# Questions and Answers on a Minibinder's Interface with a Lyase-Family Enzyme

## The surface the binder covers

The binder lies over a patch of strands and loops, flanked by parts of two helices. Aromatic side chains form a greasy centre, acidic ones line one side, and a few basic ones sit near the edges. The target is a Catechol 2,3-dioxygenase-like lactoylglutathione lyase family enzyme from Agromyces, and the sequence shown may be one domain of it.

Target sequence: MNLYPVLGTTDVQASAGFYREHFGFDVTFDTDWYVSLRHPLPPHAEIALLDAAHQSIPADFRVPAAGVIVNIEVDDVDVLASALEAAGVPIAQELRSEGFGQRHVIVRDPGGVLVDVITPIPPSDEYAASFAADGAAG

The binder is a minibinder of 92 residues.

Starting binder sequence: MSRISPETVAQFEELHDELGEAESKEEQDQILMQMGMLVREFNNKGSLRVSVHEKRDEDGQVYYSMELAQIDEDGNSHGTVNIEAVKVKDFN

Co-folded model of the target and the binder:
Amino acid sequence: MNLYPVLGTTDVQASAGFYREHFGFDVTFDTDWYVSLRHPLPPHAEIALLDAAHQSIPADFRVPAAGVIVNIEVDDVDVLASALEAAGVPIAQELRSEGFGQRHVIVRDPGGVLVDVITPIPPSDEYAASFAADGAAG
Amino acid sequence: MSRISPETVAQFEELHDELGEAESKEEQDQILMQMGMLVREFNNKGSLRVSVHEKRDEDGQVYYSMELAQIDEDGNSHGTVNIEAVKVKDFN
Repeated sequence: MNLYPVLGTTDVQASAGFYREHFGFDVTFDTDWYVSLRHPLPPHAEIALLDAAHQSIPADFRVPAAGVIVNIEVDDVDVLASALEAAGVPIAQELRSEGFGQRHVIVRDPGGVLVDVITPIPPSDEYAASFAADGAAG
Repeated sequence: MSRISPETVAQFEELHDELGEAESKEEQDQILMQMGMLVREFNNKGSLRVSVHEKRDEDGQVYYSMELAQIDEDGNSHGTVNIEAVKVKDFN
């Protein structure tokens, strides 16, 4: 089984450029109204951008993508968060660490889609103490 | 690093030529979607980038240009093949 979202946007090139520039996706198919992206690292995640007004979309659904969050796990979110801020990318939630074991920042892509950029971290001492399950990690 | 095979180039050239025969915007879009499906088929075996764009010259003639390239482990393009532009009807 292979899964990839197709996100409607009002500016296909700007939206595709965002994922290419900031997250290292490669453009694999590039047209005026549809761009396919594939990440060079395993598991080779894919995403596509589509002109939200394109007639291949059922008429009632020709709107920019909404109500979806794209989650991207990265090795060092502190580095990416700094780069995203310096590039002027809109921040929807500031970089923070969650007690349950993730450090993340939430940004908006050029189409307004939320992108949750995550680095897994150890749970806080409070959470670790509450959920300490020796052997279960084995 | 492997080069783009002549067979792969020929498959995309055939679809590119079909754009020149398209009688509607819908037909062009269907051919472009076929190209996208073909790119996916080849990227299960290696890293391929295909770029296809509508262009207009100074006299208003509309044409499509196509470029095929390989993408290496660092995301750089290699072995670029430029396909001769095909004139198309202006459906705009």

Every complex here is a computer model, and every change in binding is a prediction scored from such models, not a measurement.

In the starting model, the binder's helix 2 and strand 1 do most of the work. From helix 2, L32 and M33 rest against the target's W33, M35 and V39 cover F29, D29 hydrogen-bonds to W33 and H54, and R40 forms a salt bridge with E46. On strand 1, the backbone of V50 pairs with T28 and D30, that of V52 pairs with D30, and H53 reaches D30 and D32. This design is the first baseline. A variant replaces it only when its computed binding is better.

## Helix 2 and the loop after it

What happens when an acidic residue on helix 2 becomes a small, neutral one, in the swap E26A?

Result: Computed binding stays about level, and the baseline is unchanged. The binder's E26 has no steady contact with the target, and neither does A26. The backbone of N43, further along the helix, gains a hydrogen bond to the target's R38. A site that does not touch the target probably has little to lose from a change of side chain.

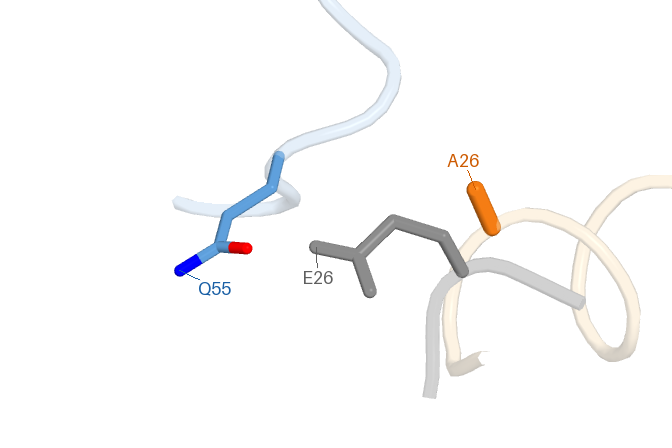
Close-up of E26A, with the old side chain gray, the new one orange and the target's Q55 blue. Throughout, dashed lines are the polar contacts of just the one model drawn; the text goes by what most predictions agree on, which may be fewer bonds.

G36 sits on helix 2 close to the target's F29. What does a methyl group do there, in the swap G36A?

Result: This variant is predicted to bind worse, so the baseline stays. G36 makes only slight contact with F29, whereas A36 lies firmly against it. Meanwhile the binder's R49, on strand 1, no longer touches T28. The contacts do not settle why the prediction falls, since one is gained and one is lost.

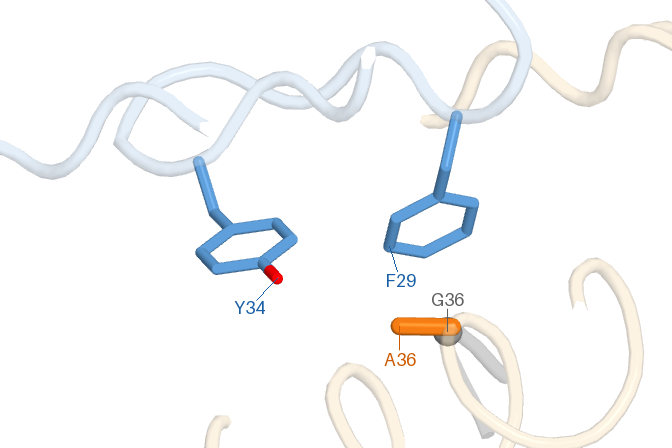
Close-up of G36A, with the target's F29 and Y34 drawn.

What if three swaps come together: L32I and G36A on helix 2, and S47R in the loop before strand 1?

Result: Computed binding goes up, and this variant becomes the new baseline. I32 keeps the contact with W33 that L32 had and adds F29, which A36 also covers. In place of S47, which only grazes R38, R47 forms a salt bridge with D26 and rests against P40. D29 loses its hydrogen bond to W33, and R49 again loses T28. Arginine's positive charge plausibly suits D26, but the three swaps share the gain.

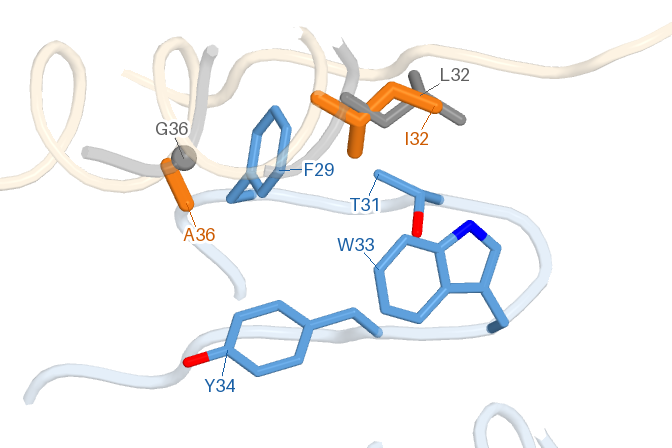
Close-up of L32I and G36A, with the target's F29, T31, W33 and Y34 drawn.

## Strand 1, beside D30 and D32

How does the baseline respond to D17A on helix 1 together with H53R on strand 1?

Result: The pair is predicted to bind better, and both swaps are carried forward. Position 17 has no steady contact before or after. H53 touches D30 and T31 and hydrogen-bonds to D32. R53 keeps the contacts with D30 and T31, forms salt bridges with D30 and D32, and hydrogen-bonds to the backbone of D30. A positive charge looks well matched to two acids, though the pair of swaps does not show which one matters.

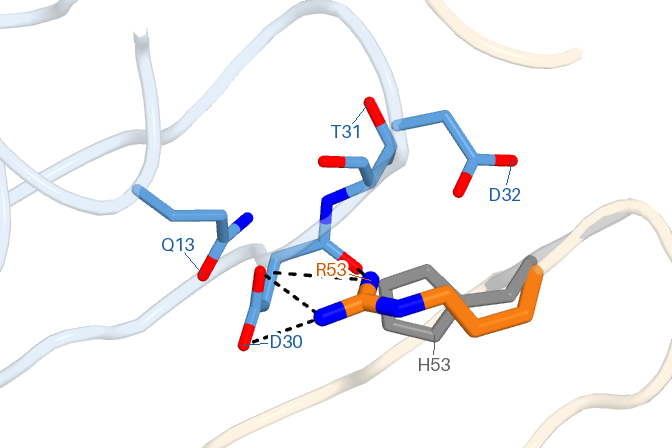
Close-up of H53R, with the target's Q13, D30, T31 and D32 drawn.

What follows from lengthening one acid and trimming one strand residue, in D29E with V50A?

Result: Computed binding drops by a large margin, and the baseline holds. Yet the listed contacts hardly move. E29 still reaches W33 and H54, and A50 still pairs through its backbone with T28 and D30 and touches F29. The one new feature is the binder's R47 coming near R38, a meeting of like charges. Alanine offers F29 less greasy surface than valine, which may contribute, but the contacts do not account for so large a fall.

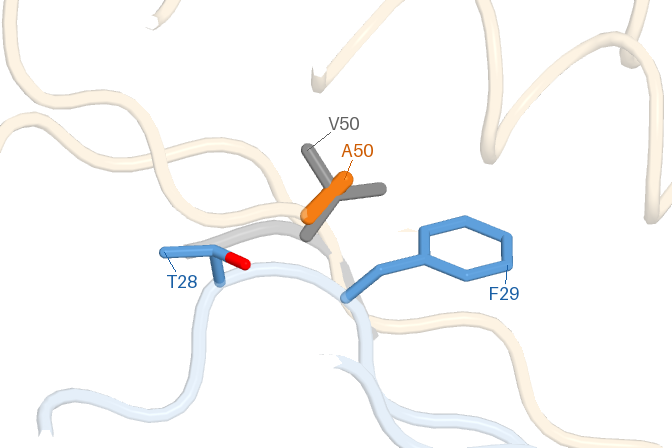
Close-up of V50A, with the target's T28 and F29 drawn.

## The aromatic patch of F29, W33 and Y34

M33 on helix 2 rests against the target's W33 and Y34. Can a branched side chain stand in for it, in M33L?

Result: There is no clear change in predicted binding, and the baseline keeps M33. L33 covers the same two aromatic residues. A36 gains contact with Y34, and R49 moves away from the like charge of R20. Leucine and methionine are both greasy and similar in size, which probably explains the tie.

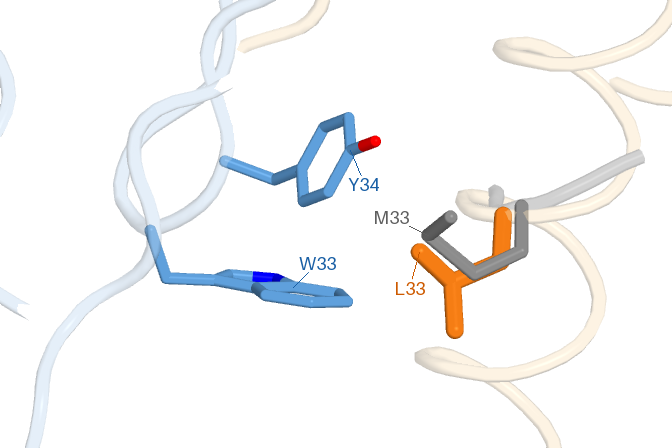
Close-up of M33L, with the target's W33 and Y34 drawn.

What if helix 2 presents an acid to the aromatic patch while strand 1 loses a side chain, in I32E with R49G?

Result: The variant is predicted to bind far worse, and the baseline stays. I32 covers F29 and W33; E32 keeps W33, with a hydrogen bond, but gives up F29. R49 touches V27 and hydrogen-bonds to its backbone, while G49 has only faint contact with V27 and T28. R53 also loses T31. A charged side chain is likely a poor partner for F29, though R49G may share the blame.

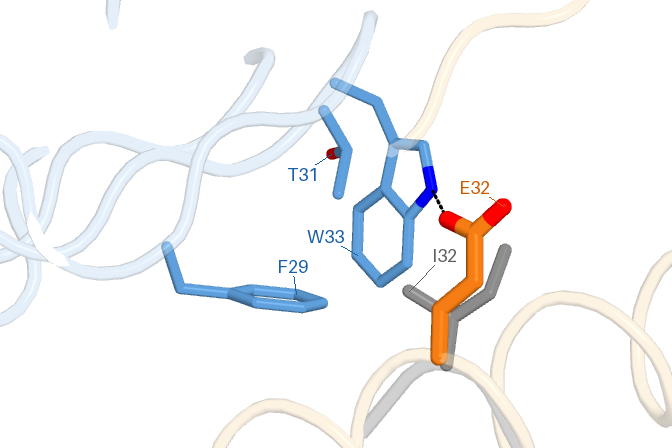
Close-up of I32E, with the target's F29, T31 and W33 drawn.

Do two greasy side chains suit the helix face over W33, in D29L with M33I?

Result: Predicted binding falls steeply, and the baseline is kept. D29 touches W33 and H54 and hydrogen-bonds to H54, and M33 covers W33 and Y34. The model of the variant gives no placement reliable enough to read new contacts from. Leucine cannot replace the hydrogen bond of D29, which may be part of the cost, but the two swaps are not separated.

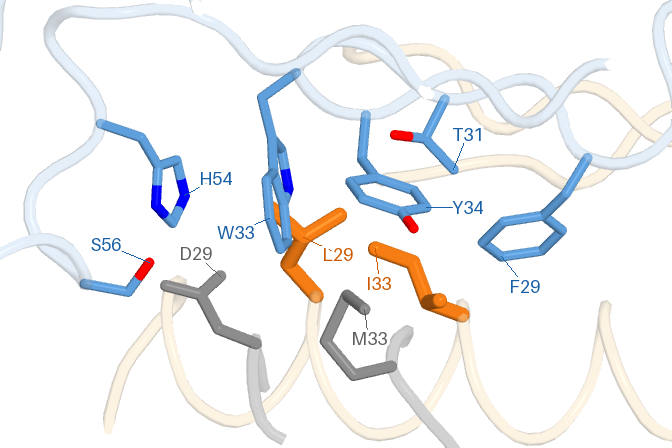
Close-up of D29L and M33I, with the variant laid onto the earlier design's pose and the target's F29, T31, W33, Y34, H54 and S56 drawn.

## The end of helix 2, and strand 1 again

N43 lies near the end of helix 2, against the target's R38. What does a slightly longer amide do there, in N43Q?

Result: Computed binding improves, and Q43 joins the baseline. The backbone hydrogen bond from N43 to R38 disappears, but Q43 still rests against R38 and now also touches T28. The added length of glutamine probably lets it cover more of the target, and here a single swap accounts for the whole gain.

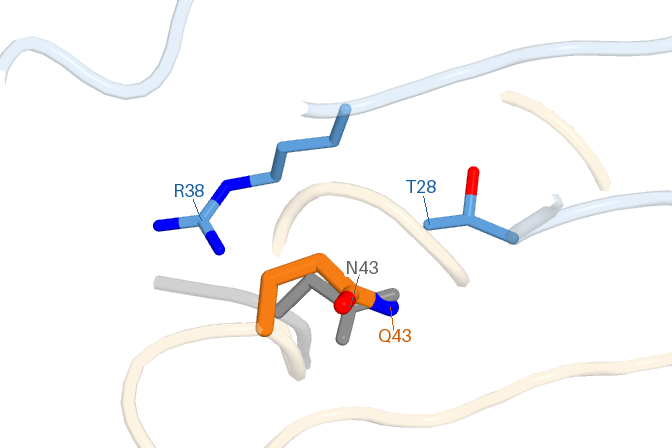
Close-up of N43Q, with the target's T28 and R38 drawn.

Does M33L behave differently when S51V, on strand 1, comes with it?

Result: The variant ranks level with the baseline in the predictions, so nothing is carried forward. L33 again covers W33 and Y34 as M33 does. S51 only brushes D30, while V51 sits against it. That extra contact is with an acid, which a greasy side chain is not expected to reward much.

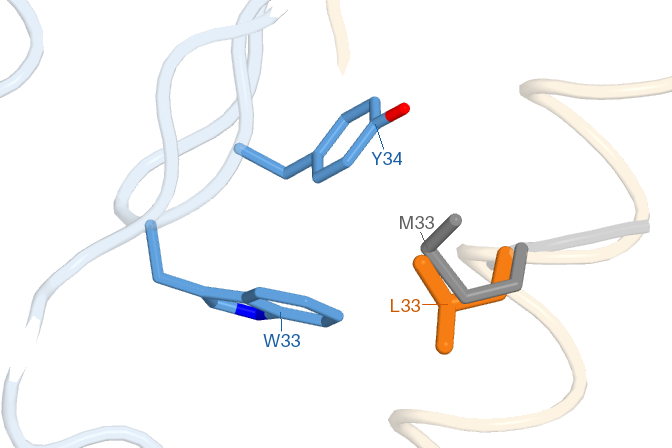
Close-up of M33L, with the target's W33 and Y34 drawn.

What does the baseline lose, if anything, when position 53 goes back to histidine, in R53H?

Result: Predicted binding is about the same, and R53 stays in the baseline. H53 gives up the salt bridges with D30 and D32 and the hydrogen bond to the backbone of D30. It keeps its contacts with D30 and T31 and hydrogen-bonds to D32. Both side chains can serve this acidic spot, it seems, so the added charge of arginine is worth little by itself here.

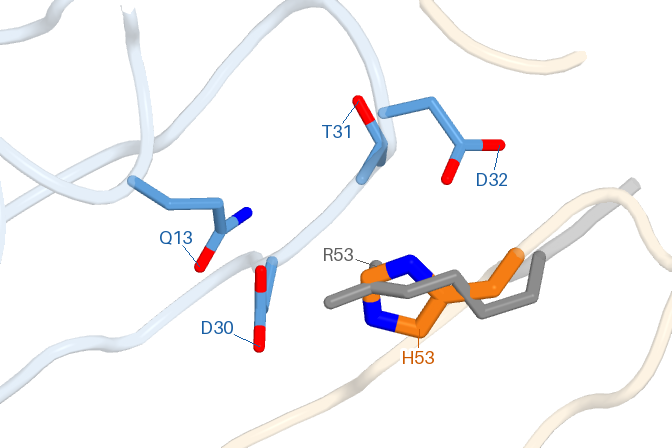
Close-up of R53H, with the target's Q13, D30, T31 and D32 drawn.

## Where helix 2 and strand 1 meet the target together

How does the interface take two phenylalanines and an arginine, in M35F, R49F and V50R?

Result: The computed outcome is far worse, and the baseline stands. M35 and V50 both cover F29, and V50 also pairs through its backbone with T28 and D30. R49 touches V27 and forms a salt bridge with D30. No trustworthy placement emerges for the variant, so its contacts cannot be compared. A charge at position 50 probably sits badly against F29, but three swaps arrive together.

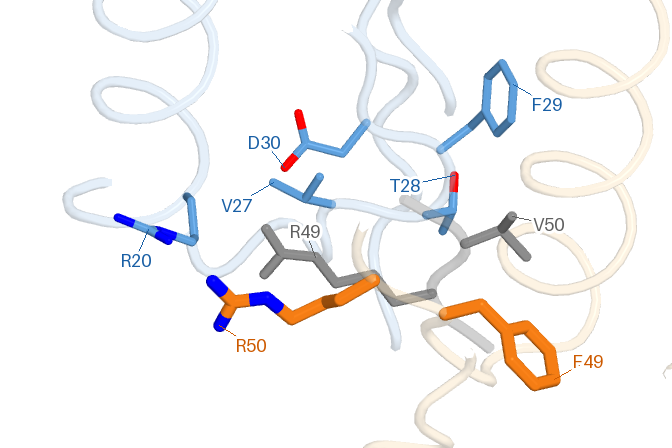
Close-up of V50R and R49F, with the variant laid onto the earlier design's pose and the target's R20, V27, T28, F29 and D30 drawn.

Can an aromatic residue with a hydroxyl replace R49 while a charge appears next to V50, in R49Y with S51R?

Result: The predictions show no real difference, and the baseline is unchanged. Y49 touches V27 and D30 and hydrogen-bonds to D30, in place of the salt bridge from R49. R51 rests against D30, which S51 only brushes. Tyrosine's polar hydroxyl may make up for the lost charge, though S51R could also be helping.

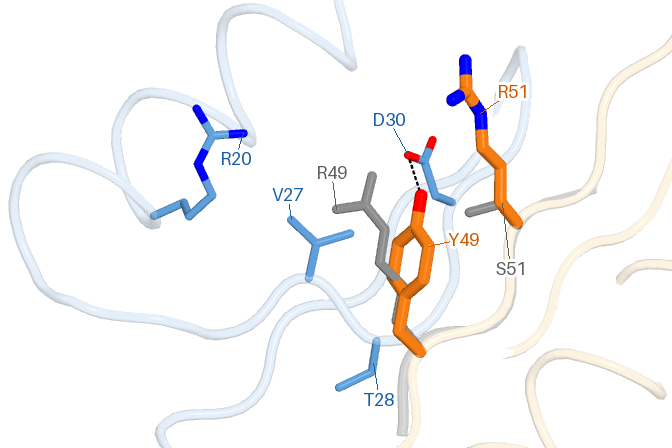
Close-up of R49Y and S51R, with the target's R20, V27, T28 and D30 drawn.

What if both arginines, R40 on helix 2 and R49 on strand 1, become phenylalanine, and an acid is shortened, in R40F, R49F and E54D?

Result: This variant is predicted to bind much worse, leaving the baseline as it is. R40 touches Y4 and forms a salt bridge with E46, R49 bridges to D30, and the backbone of E54 hydrogen-bonds to D32. The new model is too uncertain to show what replaces them. Phenylalanine cannot form either salt bridge, a likely part of the loss.

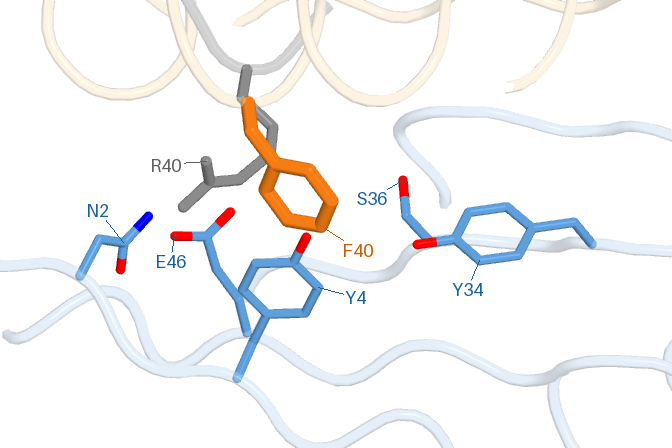
Close-up of R40F, with the target's N2, Y4, Y34, S36 and E46 drawn.

What do a longer greasy side chain and a shorter polar one do, in V39L with R49N?

Result: Computed binding goes down sharply, and the baseline remains. V39 touches T28 and F29, but L39 keeps only F29. N49 stays against V27 and hydrogen-bonds to its backbone, yet loses the salt bridge with D30. N44 gains a hydrogen bond to R38. Asparagine has no charge to offer D30, which may matter, but V39L is not tested separately.

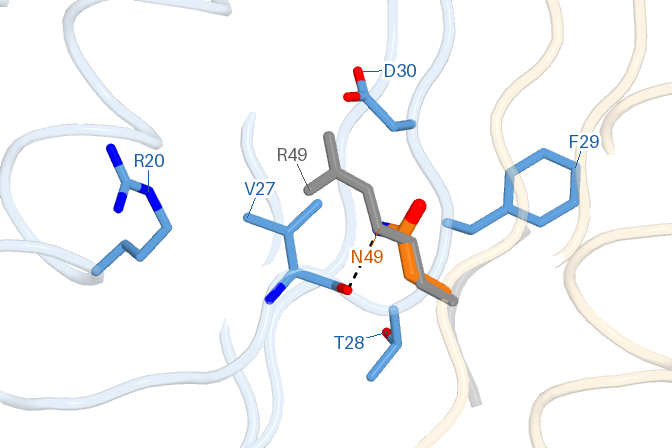
Close-up of R49N, with the target's R20, V27, T28, F29 and D30 drawn.

What happens when I32L and R40Q join R53H?

Result: The variant is predicted to bind far worse, so the baseline holds. L32 keeps W33 but loses F29. Q40 hydrogen-bonds to E46 without the salt bridge, and Y4 is left uncovered. H53 makes the same contacts as when it is swapped alone. Since R53H alone changes little, the loss more likely comes from I32L, R40Q or both.

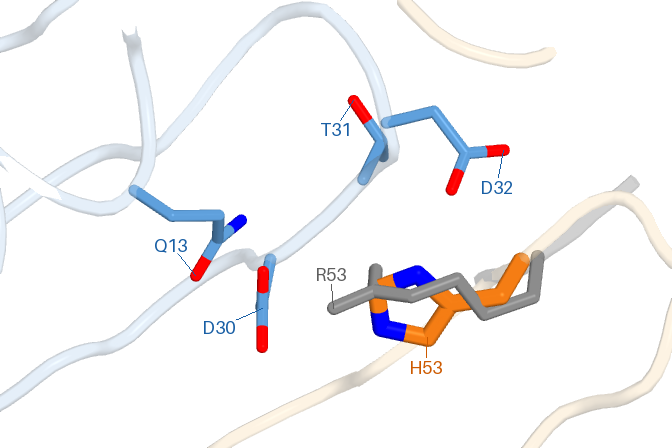
Close-up of R53H, with the target's Q13, D30, T31 and D32 drawn.

How does the baseline fare with Q43N, R49M and R53K?

Result: It is predicted to bind better than this variant, and is kept. N43 returns to a backbone hydrogen bond with R38 and loses T28. M49 touches T28 but gives up V27 and the salt bridge with D30. K53 keeps a salt bridge with D30 but not with D32. Q43N undoes a swap that helps by itself, so it probably accounts for some of the loss.

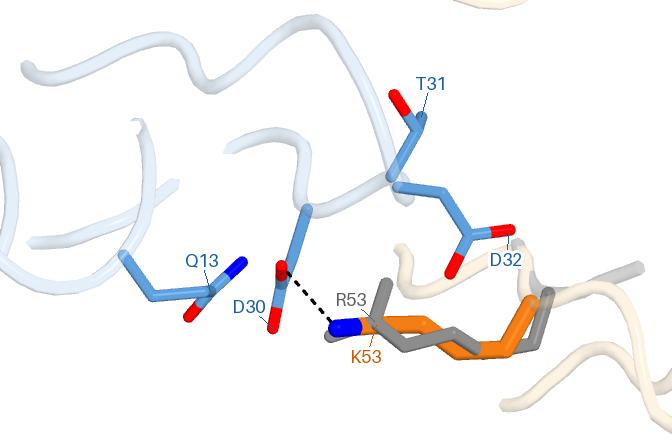
Close-up of R53K, with the target's Q13, D30, T31 and D32 drawn.

What do a basic residue at position 32 and a large aromatic one on strand 1 do, in I32K with L48W?

Result: Predicted binding is far worse, and the baseline does not change. K32 still touches W33 but loses F29. W48 has only the faint contact with V27 and T28 that L48 has. D29 loses its contacts with W33 and H54, including the hydrogen bond. Lysine's charge is probably a poor match for F29, although L48W is not ruled out as a cause.

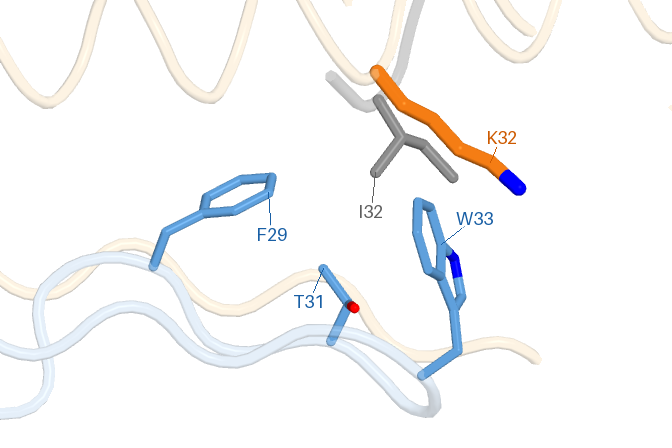
Close-up of I32K, with the target's F29, T31 and W33 drawn.

The best design overall is therefore the baseline set by N43Q, which differs from the start by D17A, L32I, G36A, N43Q, S47R and H53R. It is predicted to bind far better than the starting design.

Final binder sequence: MSRISPETVAQFEELHAELGEAESKEEQDQIIMQMAMLVREFQNKGRLRVSVREKRDEDGQVYYSMELAQIDEDGNSHGTVNIEAVKVKDFN

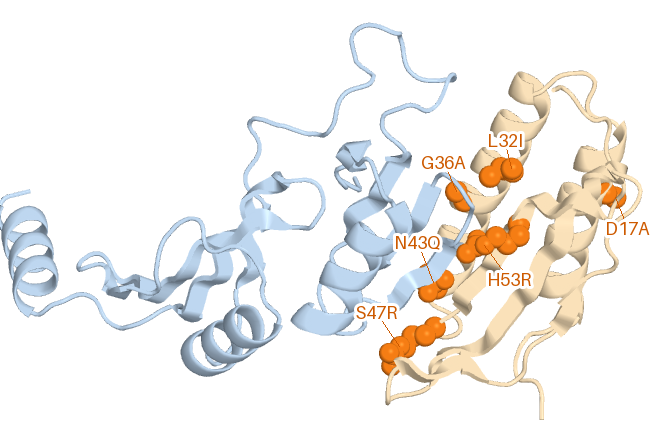
The whole final complex, with the target pale blue, the binder pale orange, and the side chains that differ from the start as orange spheres.

## What this target wants from a binder

The predictions favor a greasy helix face over F29, W33 and Y34. Position 32 looks best as isoleucine: glutamate, lysine and leucine there all lose F29 and all come with large predicted losses, though always beside other swaps. Position 33 accepts methionine or leucine. V39 and V50 are best left alone, because every variant that changes them falls far, again in company. Alanine at position 36 is unresolved, being worse alone but part of a better trio.

Around this centre, the predictions favor polar and charged partners. Q43 has the clearest support, since N43Q helps as a single swap. R40, facing E46, and D29, facing H54, seem worth keeping, as no variant that changes either one holds level. Position 49 wants a side chain that can bond to D30: arginine does, and tyrosine holds level alongside S51R, while variants with glycine, phenylalanine, asparagine or methionine there all do worse. Position 53 takes arginine or histidine about equally. R47, near D26, is promising but never tested alone.

What to avoid, on these predictions, is a charge facing F29 and the loss of polar partners for E46 and D30. Sites without target contact, such as position 26, offer little to gain.